# Side-chain substitutions in a minibinder for MJ1183

The starting design is a 63-residue, three-helix minibinder set against MJ1183, an uncharacterized protein from Methanocaldococcus jannaschii. All structures and binding effects here are computed, not measured.

Target: MGDIMTLKLLKEENGLSPMLREFRTLVRDSNIEKVAFVGSVGVCQPFAELFGYAIRDKECYFIPDGDLNKVKKLVIKDIGMQMEDFENLNKVDAIVLFGGLAMPKYGVEVDKIKELINKLSPKKVIGVCFMSIFQKAGWDKEIDFDYLMDGFIKVSIYCKD

Starting design: GKEYKKAVVKIFEKQNKILHKKLLKVIKKVIKEGDDEAGDNSPELESVFQEFVLLFDWFGKNM

Co-folded model of the target and the binder:
Amino acid sequence: MGDIMTLKLLKEENGLSPMLREFRTLVRDSNIEKVAFVGSVGVCQPFAELFGYAIRDKECYFIPDGDLNKVKKLVIKDIGMQMEDFENLNKVDAIVLFGGLAMPKYGVEVDKIKELINKLSPKKVIGVCFMSIFQKAGWDKEIDFDYLMDGFIKVSIYCKD
Amino acid sequence: GKEYKKAVVKIFEKQNKILHKKLLKVIKKVIKEGDDEAGDNSPELESVFQEFVLLFDWFGKNM
């Protein structure tokens, strides 16, 4: 099996909330108009709403569990980005994969997401996750991510030489 | 064991539901303020994200 493209460190930020700003900048700098967020319903939906709001000038969809029969369109409502049923999504500029897809119990097989990517033919595949879940599940070796945003908490321990 | 993992799932679902409500409150505040950059440096968003990171990491380690 040949390697998927190697990811290199692009940027690091202090804290986790900058993930939202960096996502917005990435999308706006990449000539992207149509975006599909993909994640588990039980884990990822409010993240899709928040990230969708950050790029609300774009056409945004949520594809629960990668199931093209269940696509929702994100629309602006009083209480946030809301989801309305949508049919016949067949092409997007970017796919955003949330780490819930790789979690035990709530995740899906990676091959389902590979098939989805093939069907939607995106220009960019963007991962958004916490604590390196895509890498721990080996998805970084199965999916050719253009960008992978990974939020984590670390402890540094120092000792005298 | 099977019973241990059922307990882990039950704890996760309870805590995830709480964090979803917290995140929805942040989203509502961001939308009400109408600022493109609302939330970018929000202490509330940071706190909720940190709680999600801890919950998800705990879940992955115990499942």

Binder helix 1 runs from target Tyr106 past Val43 and Pro46 to Tyr53. Helix 2 brings Asp36 and Asp40 up to a group of target arginines. Helix 3 lies across a largely hydrophobic surface that includes target Leu16, Phe47, Met103 and Phe130.

Trial 1. One would expect the Phe49→Leu variant to bind about as tightly as the starting design. In helix 3, the phenylalanine touches target Leu16, Ser17, Phe47, Leu50 and Phe130, whereas leucine reaches only Leu16 and Ser17. The ring's extra reach appears dispensable. The starting design remains the current lead.

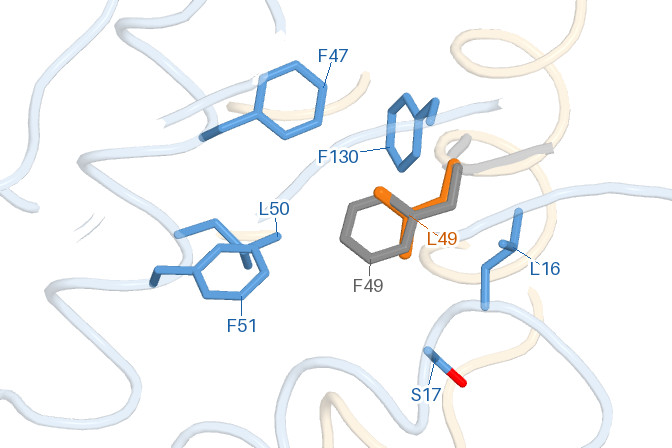
Phe49→Leu near target Leu16, Phe47 and Phe130, with the old side chain gray, the new one orange and target residues blue. In every panel, a dashed line is a polar contact in that particular model; the discussion ignores those that don't recur across predictions.

Trial 2. For Asn41→Tyr, predicted binding is lower. This helix 2 asparagine only grazes target Ser17 and Arg21, while tyrosine rests against Arg21 and hydrogen-bonds to it. Helix 1 contacts also shift, with binder His20 trading target Val43 for Glu49, which may outweigh the local gain. Asn41 stays.

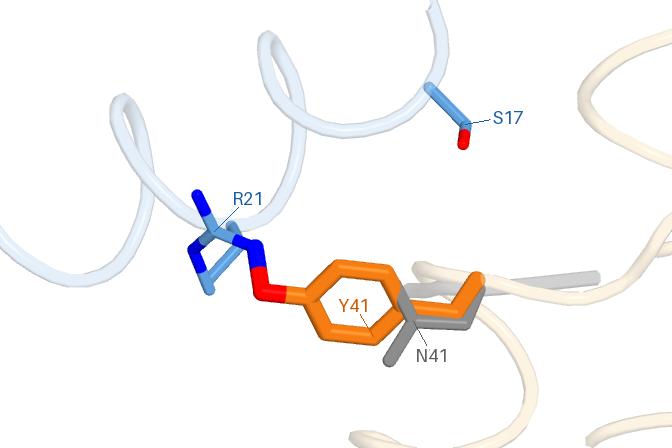
Asn41→Tyr beside target Ser17 and Arg21.

Trial 3. According to the model, Leu45→Trp likely diminishes binding greatly. Leucine in helix 3 fits against target Ser17 and Leu20. With tryptophan the binder cannot be placed reliably, so its contacts are unknown, though the bulky indole may simply lack room. Leu45 is retained.

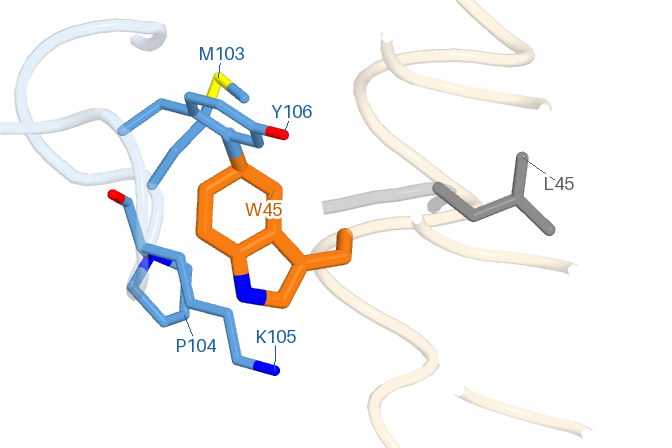
Leu45→Trp, with the old binder overlaid on the new pose, near target Met103, Pro104, Lys105 and Tyr106.

Trial 4. The computed outcome for Asp35→Ser, against the current lead, is a gain. Either side chain at this loop position merely brushes target Arg56, so the contacts do not explain the improvement. Ser35 is carried forward.

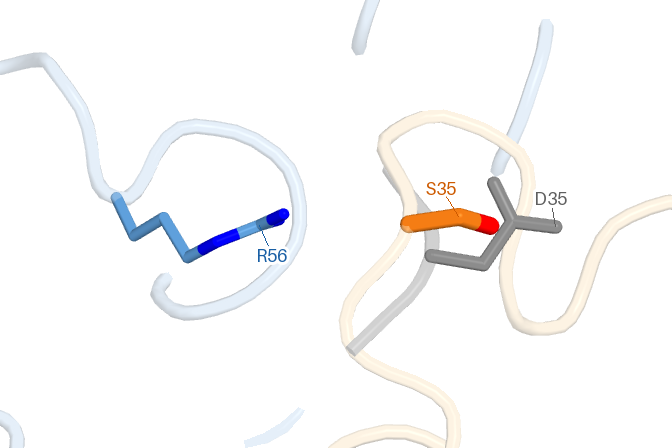
Asp35→Ser beside target Arg56.

Trial 5. One would expect Phe56→Ile to bind far more weakly than the current lead. The branched side chain in helix 3 keeps target Met103 and Phe130 but loses Val43. Binder His20 also lets go of target Gly42 and Val43. Despite new contacts with target Tyr53 and Ile79, this wider disturbance may matter more than the missing ring. Phe56 stays.

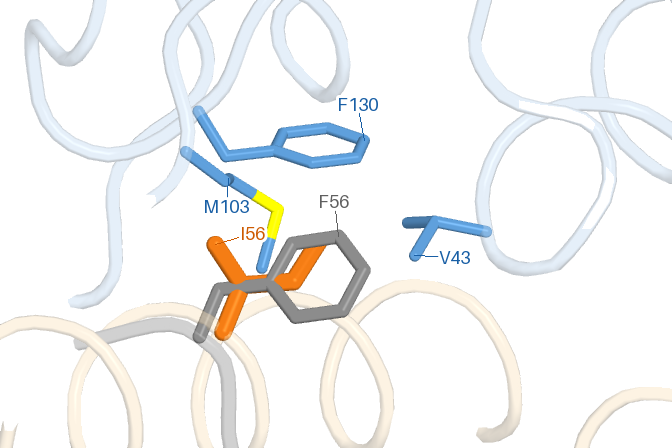
Phe56→Ile among target Val43, Met103 and Phe130.

Trial 6. For Phe59→Tyr, modelled binding is much lower. Near the end of helix 3, both rings lie against target Met103, Pro104 and Tyr106, and the hydroxyl adds a hydrogen bond to the Pro104 backbone. However, binder His20 again loses target Gly42 and Val43, suggesting that the new bond comes with poorer seating of helix 1. The current lead is unchanged.

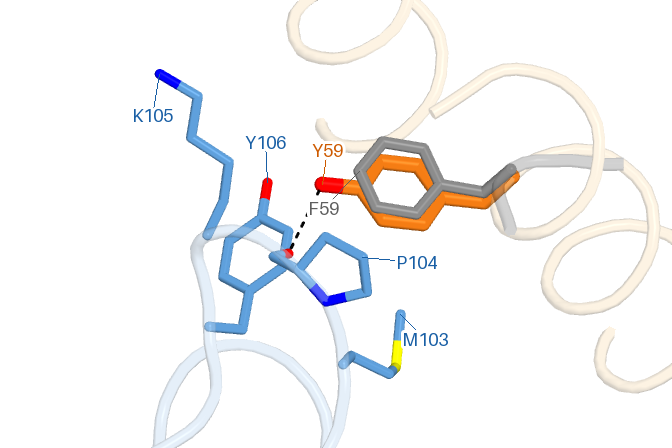
Phe59→Tyr beside target Met103, Pro104 and Tyr106.

Trial 7. From what the model says, Leu24→Arg/Val30→Leu/Phe49→Leu likely enhances binding slightly. In helix 1, Arg24 forms a salt bridge with target Glu49, which leucine scarcely reached. Leu30 keeps valine's contact with target Tyr53 and adds a hydrogen bond through its own backbone. Leu49 retains only target Leu16 from the ring's former partners. Charge pairing plausibly helps, but the gain cannot be assigned to one substitution. All three enter the current lead.

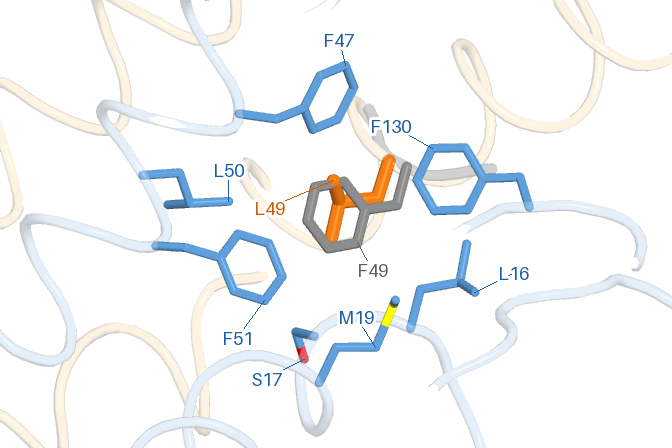
Phe49→Leu near target Leu16, Ser17, Phe47, Leu50 and Phe130.

Trial 8. The predicted outcome for Asp36→Tyr/Leu49→Trp/Phe59→Val is a loss relative to the current lead. Tyr36 gives up contact with target Arg24 and a salt bridge to Arg56, gaining Tyr53 and a backbone hydrogen bond to Arg56. Trp49 extends beyond target Leu16 to Gly15 and Phe130, while little Val59 leaves target Pro104 and Tyr106 and hardly reaches Met103. Binder Glu46 also loses its hydrogen bonds to target Ser17. Any of these changes could contribute, and none is kept.

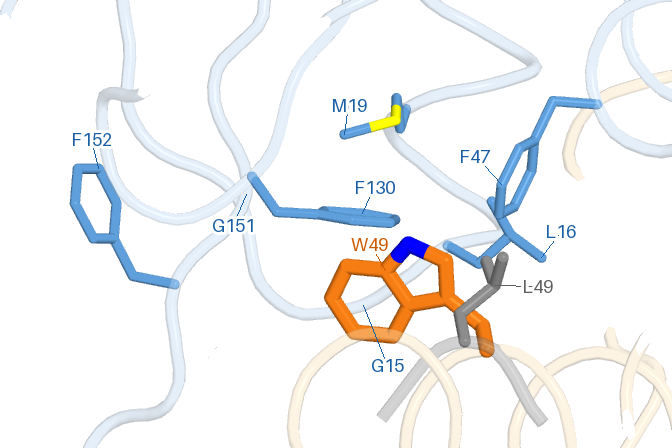
Leu49→Trp near target Gly15, Leu16 and Phe130.

Trial 9. One would expect Phe59→Tyr, made in the current lead, to tighten binding. As in trial 6, tyrosine preserves the ring's contacts and bonds to the backbone of target Pro104. This time binder His20 loses nothing, and the backbones of binder Ser35 and Glu37 gain hydrogen bonds to target Arg56. Only the trial 7 substitutions separate the two backgrounds, so the hydroxyl's value apparently depends on the rest of the binder. Tyr59 is carried forward.

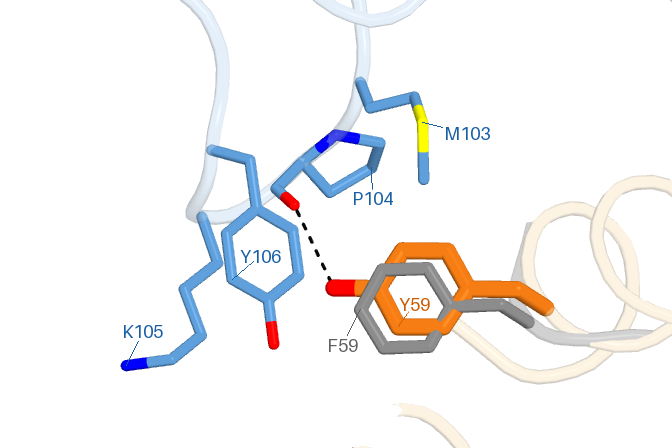
Phe59→Tyr with target Met103, Pro104, Lys105 and Tyr106.

Trial 10. For Asp57→Ser, computed binding is about steady. Both residues touch target Met131 from helix 3, suggesting that this nonpolar neighbour has little use for the charge. Binder Ile31 loses target Met81 at no evident cost. Asp57 stays.

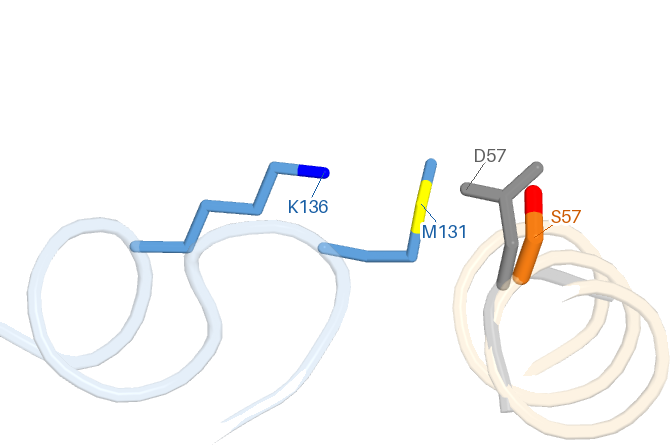
Asp57→Ser near target Met131 and Lys136.

Trial 11. According to the model, Ile31→Leu likely diminishes binding slightly. Isoleucine in helix 1 nestles among target Tyr53, Ile76, Gly80 and Met81, whereas leucine misses Ile76 and Met81. Binder His20 also shifts from target Val43 toward Gln45 and Glu49. Since the two side chains are isomers, branching probably makes the difference. Ile31 is retained.

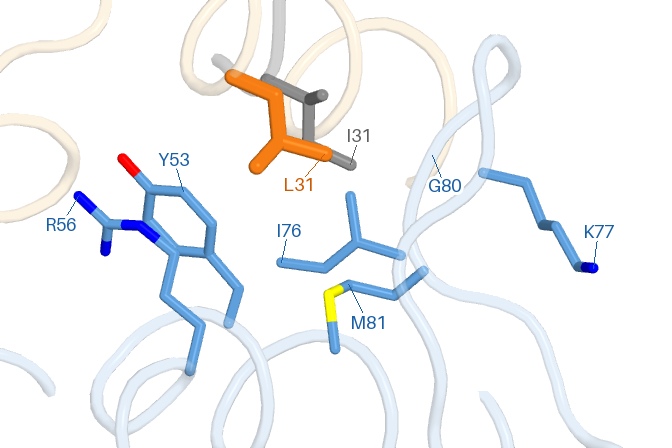
Ile31→Leu among target Tyr53, Ile76, Gly80 and Met81.

Trial 12. The modelled outcome for Gly39→Ile, against the current lead, is a gain. Glycine offers almost nothing to target Leu20 and Tyr53, while isoleucine reaches from helix 2 to pack against both and Ala54. Nearby, binder Asp36 gains salt bridges to target Arg24 and Arg28. Covering this hydrophobic patch may also settle the helix against the arginines. Ile39 joins the current lead.

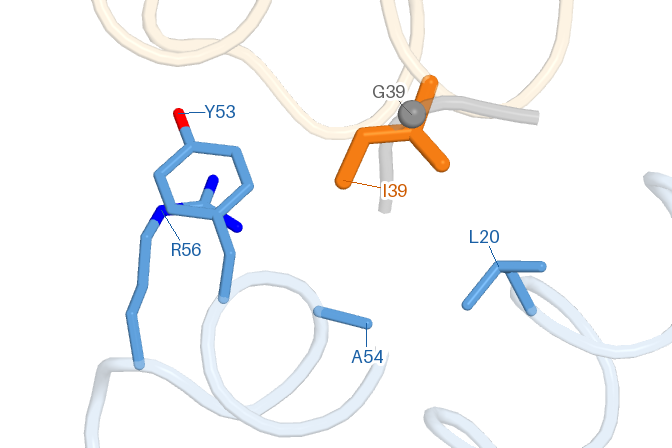
Gly39→Ile near target Leu20, Tyr53 and Ala54.

Trial 13. One would expect Glu13→His to bind about as tightly as the current lead. The helix 1 glutamate leans on target Tyr106 and hydrogen-bonds to it, while histidine makes only glancing contact. That bond seems to add little, perhaps because water competes for it. Glu13 stays.

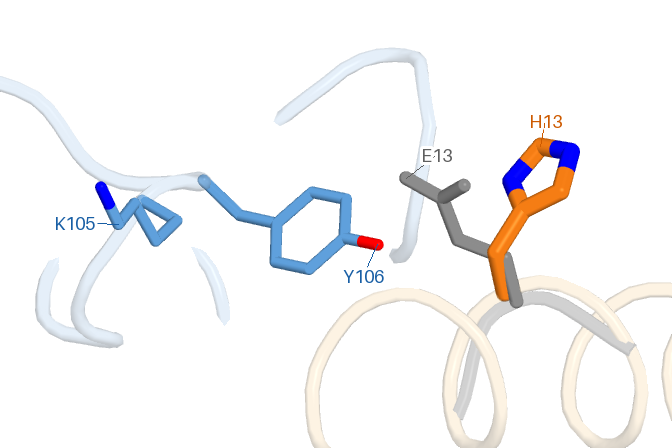
Glu13→His beside target Lys105 and Tyr106.

Trial 14. For Phe56→Lys, predicted binding is roughly steady. The ring sits against target Val43, Phe47 and Phe130, which lysine only skims, so the local contacts do not explain this tolerance. Unlike in trial 5, binder His20 keeps its contacts, although the background also differs. Phe56 stays.

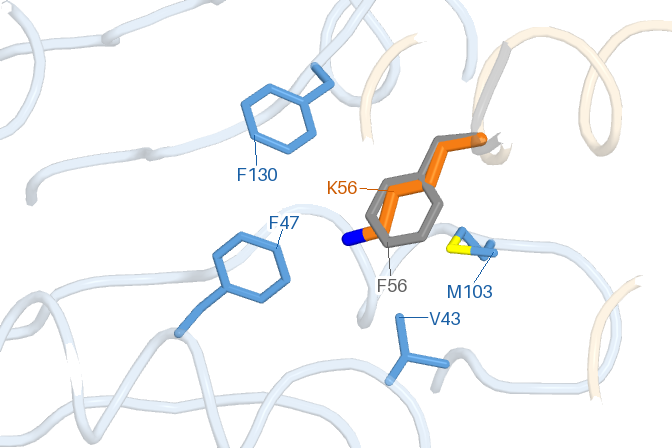
Phe56→Lys among target Val43, Phe47, Met103 and Phe130.

The best design overall comes from trial 12 and carries Leu24→Arg/Val30→Leu/Asp35→Ser/Gly39→Ile/Phe49→Leu/Phe59→Tyr. It is predicted to bind far better than the start, with a confidently modelled interface.

Final design: GKEYKKAVVKIFEKQNKILHKKLRKVIKKLIKEGSDEAIDNSPELESVLQEFVLLFDWYGKNM

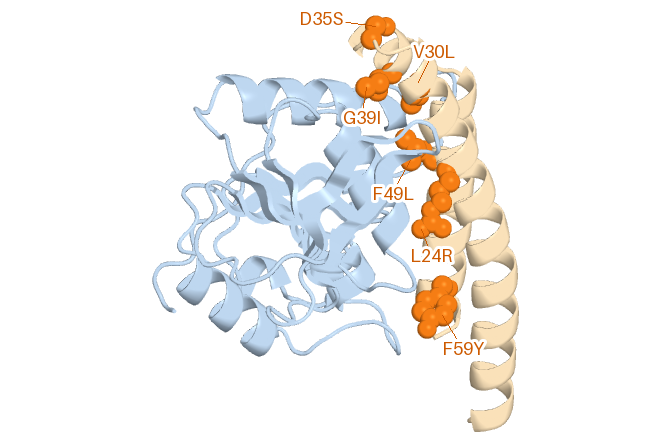
The final complex, with the target pale blue, the binder pale orange and side chains that differ from the start as orange spheres.

The predictions favor well-fitted hydrophobic side chains on the binder: Ile39 against target Leu20 and Tyr53, Ile31 near target Ile76, and Leu45 over target Ser17 and Leu20. Around these, they favor designs with complementary charges, setting binder Asp36 among the target arginines and binder Arg24 opposite target Glu49, though neither is tested alone. Serine is preferred to aspartate at binder position 35, leucine suffices at 49, and tyrosine helps at 59 in a suitable background. Positions 13 and 57 look more forgiving.

The predictions disfavor Trp45, Tyr41, Ile56 and, mildly, Leu31 in the binder. Several lower-ranked variants also pull binder His20 off target Val43, so a new contact is best judged together with what changes elsewhere along the interface.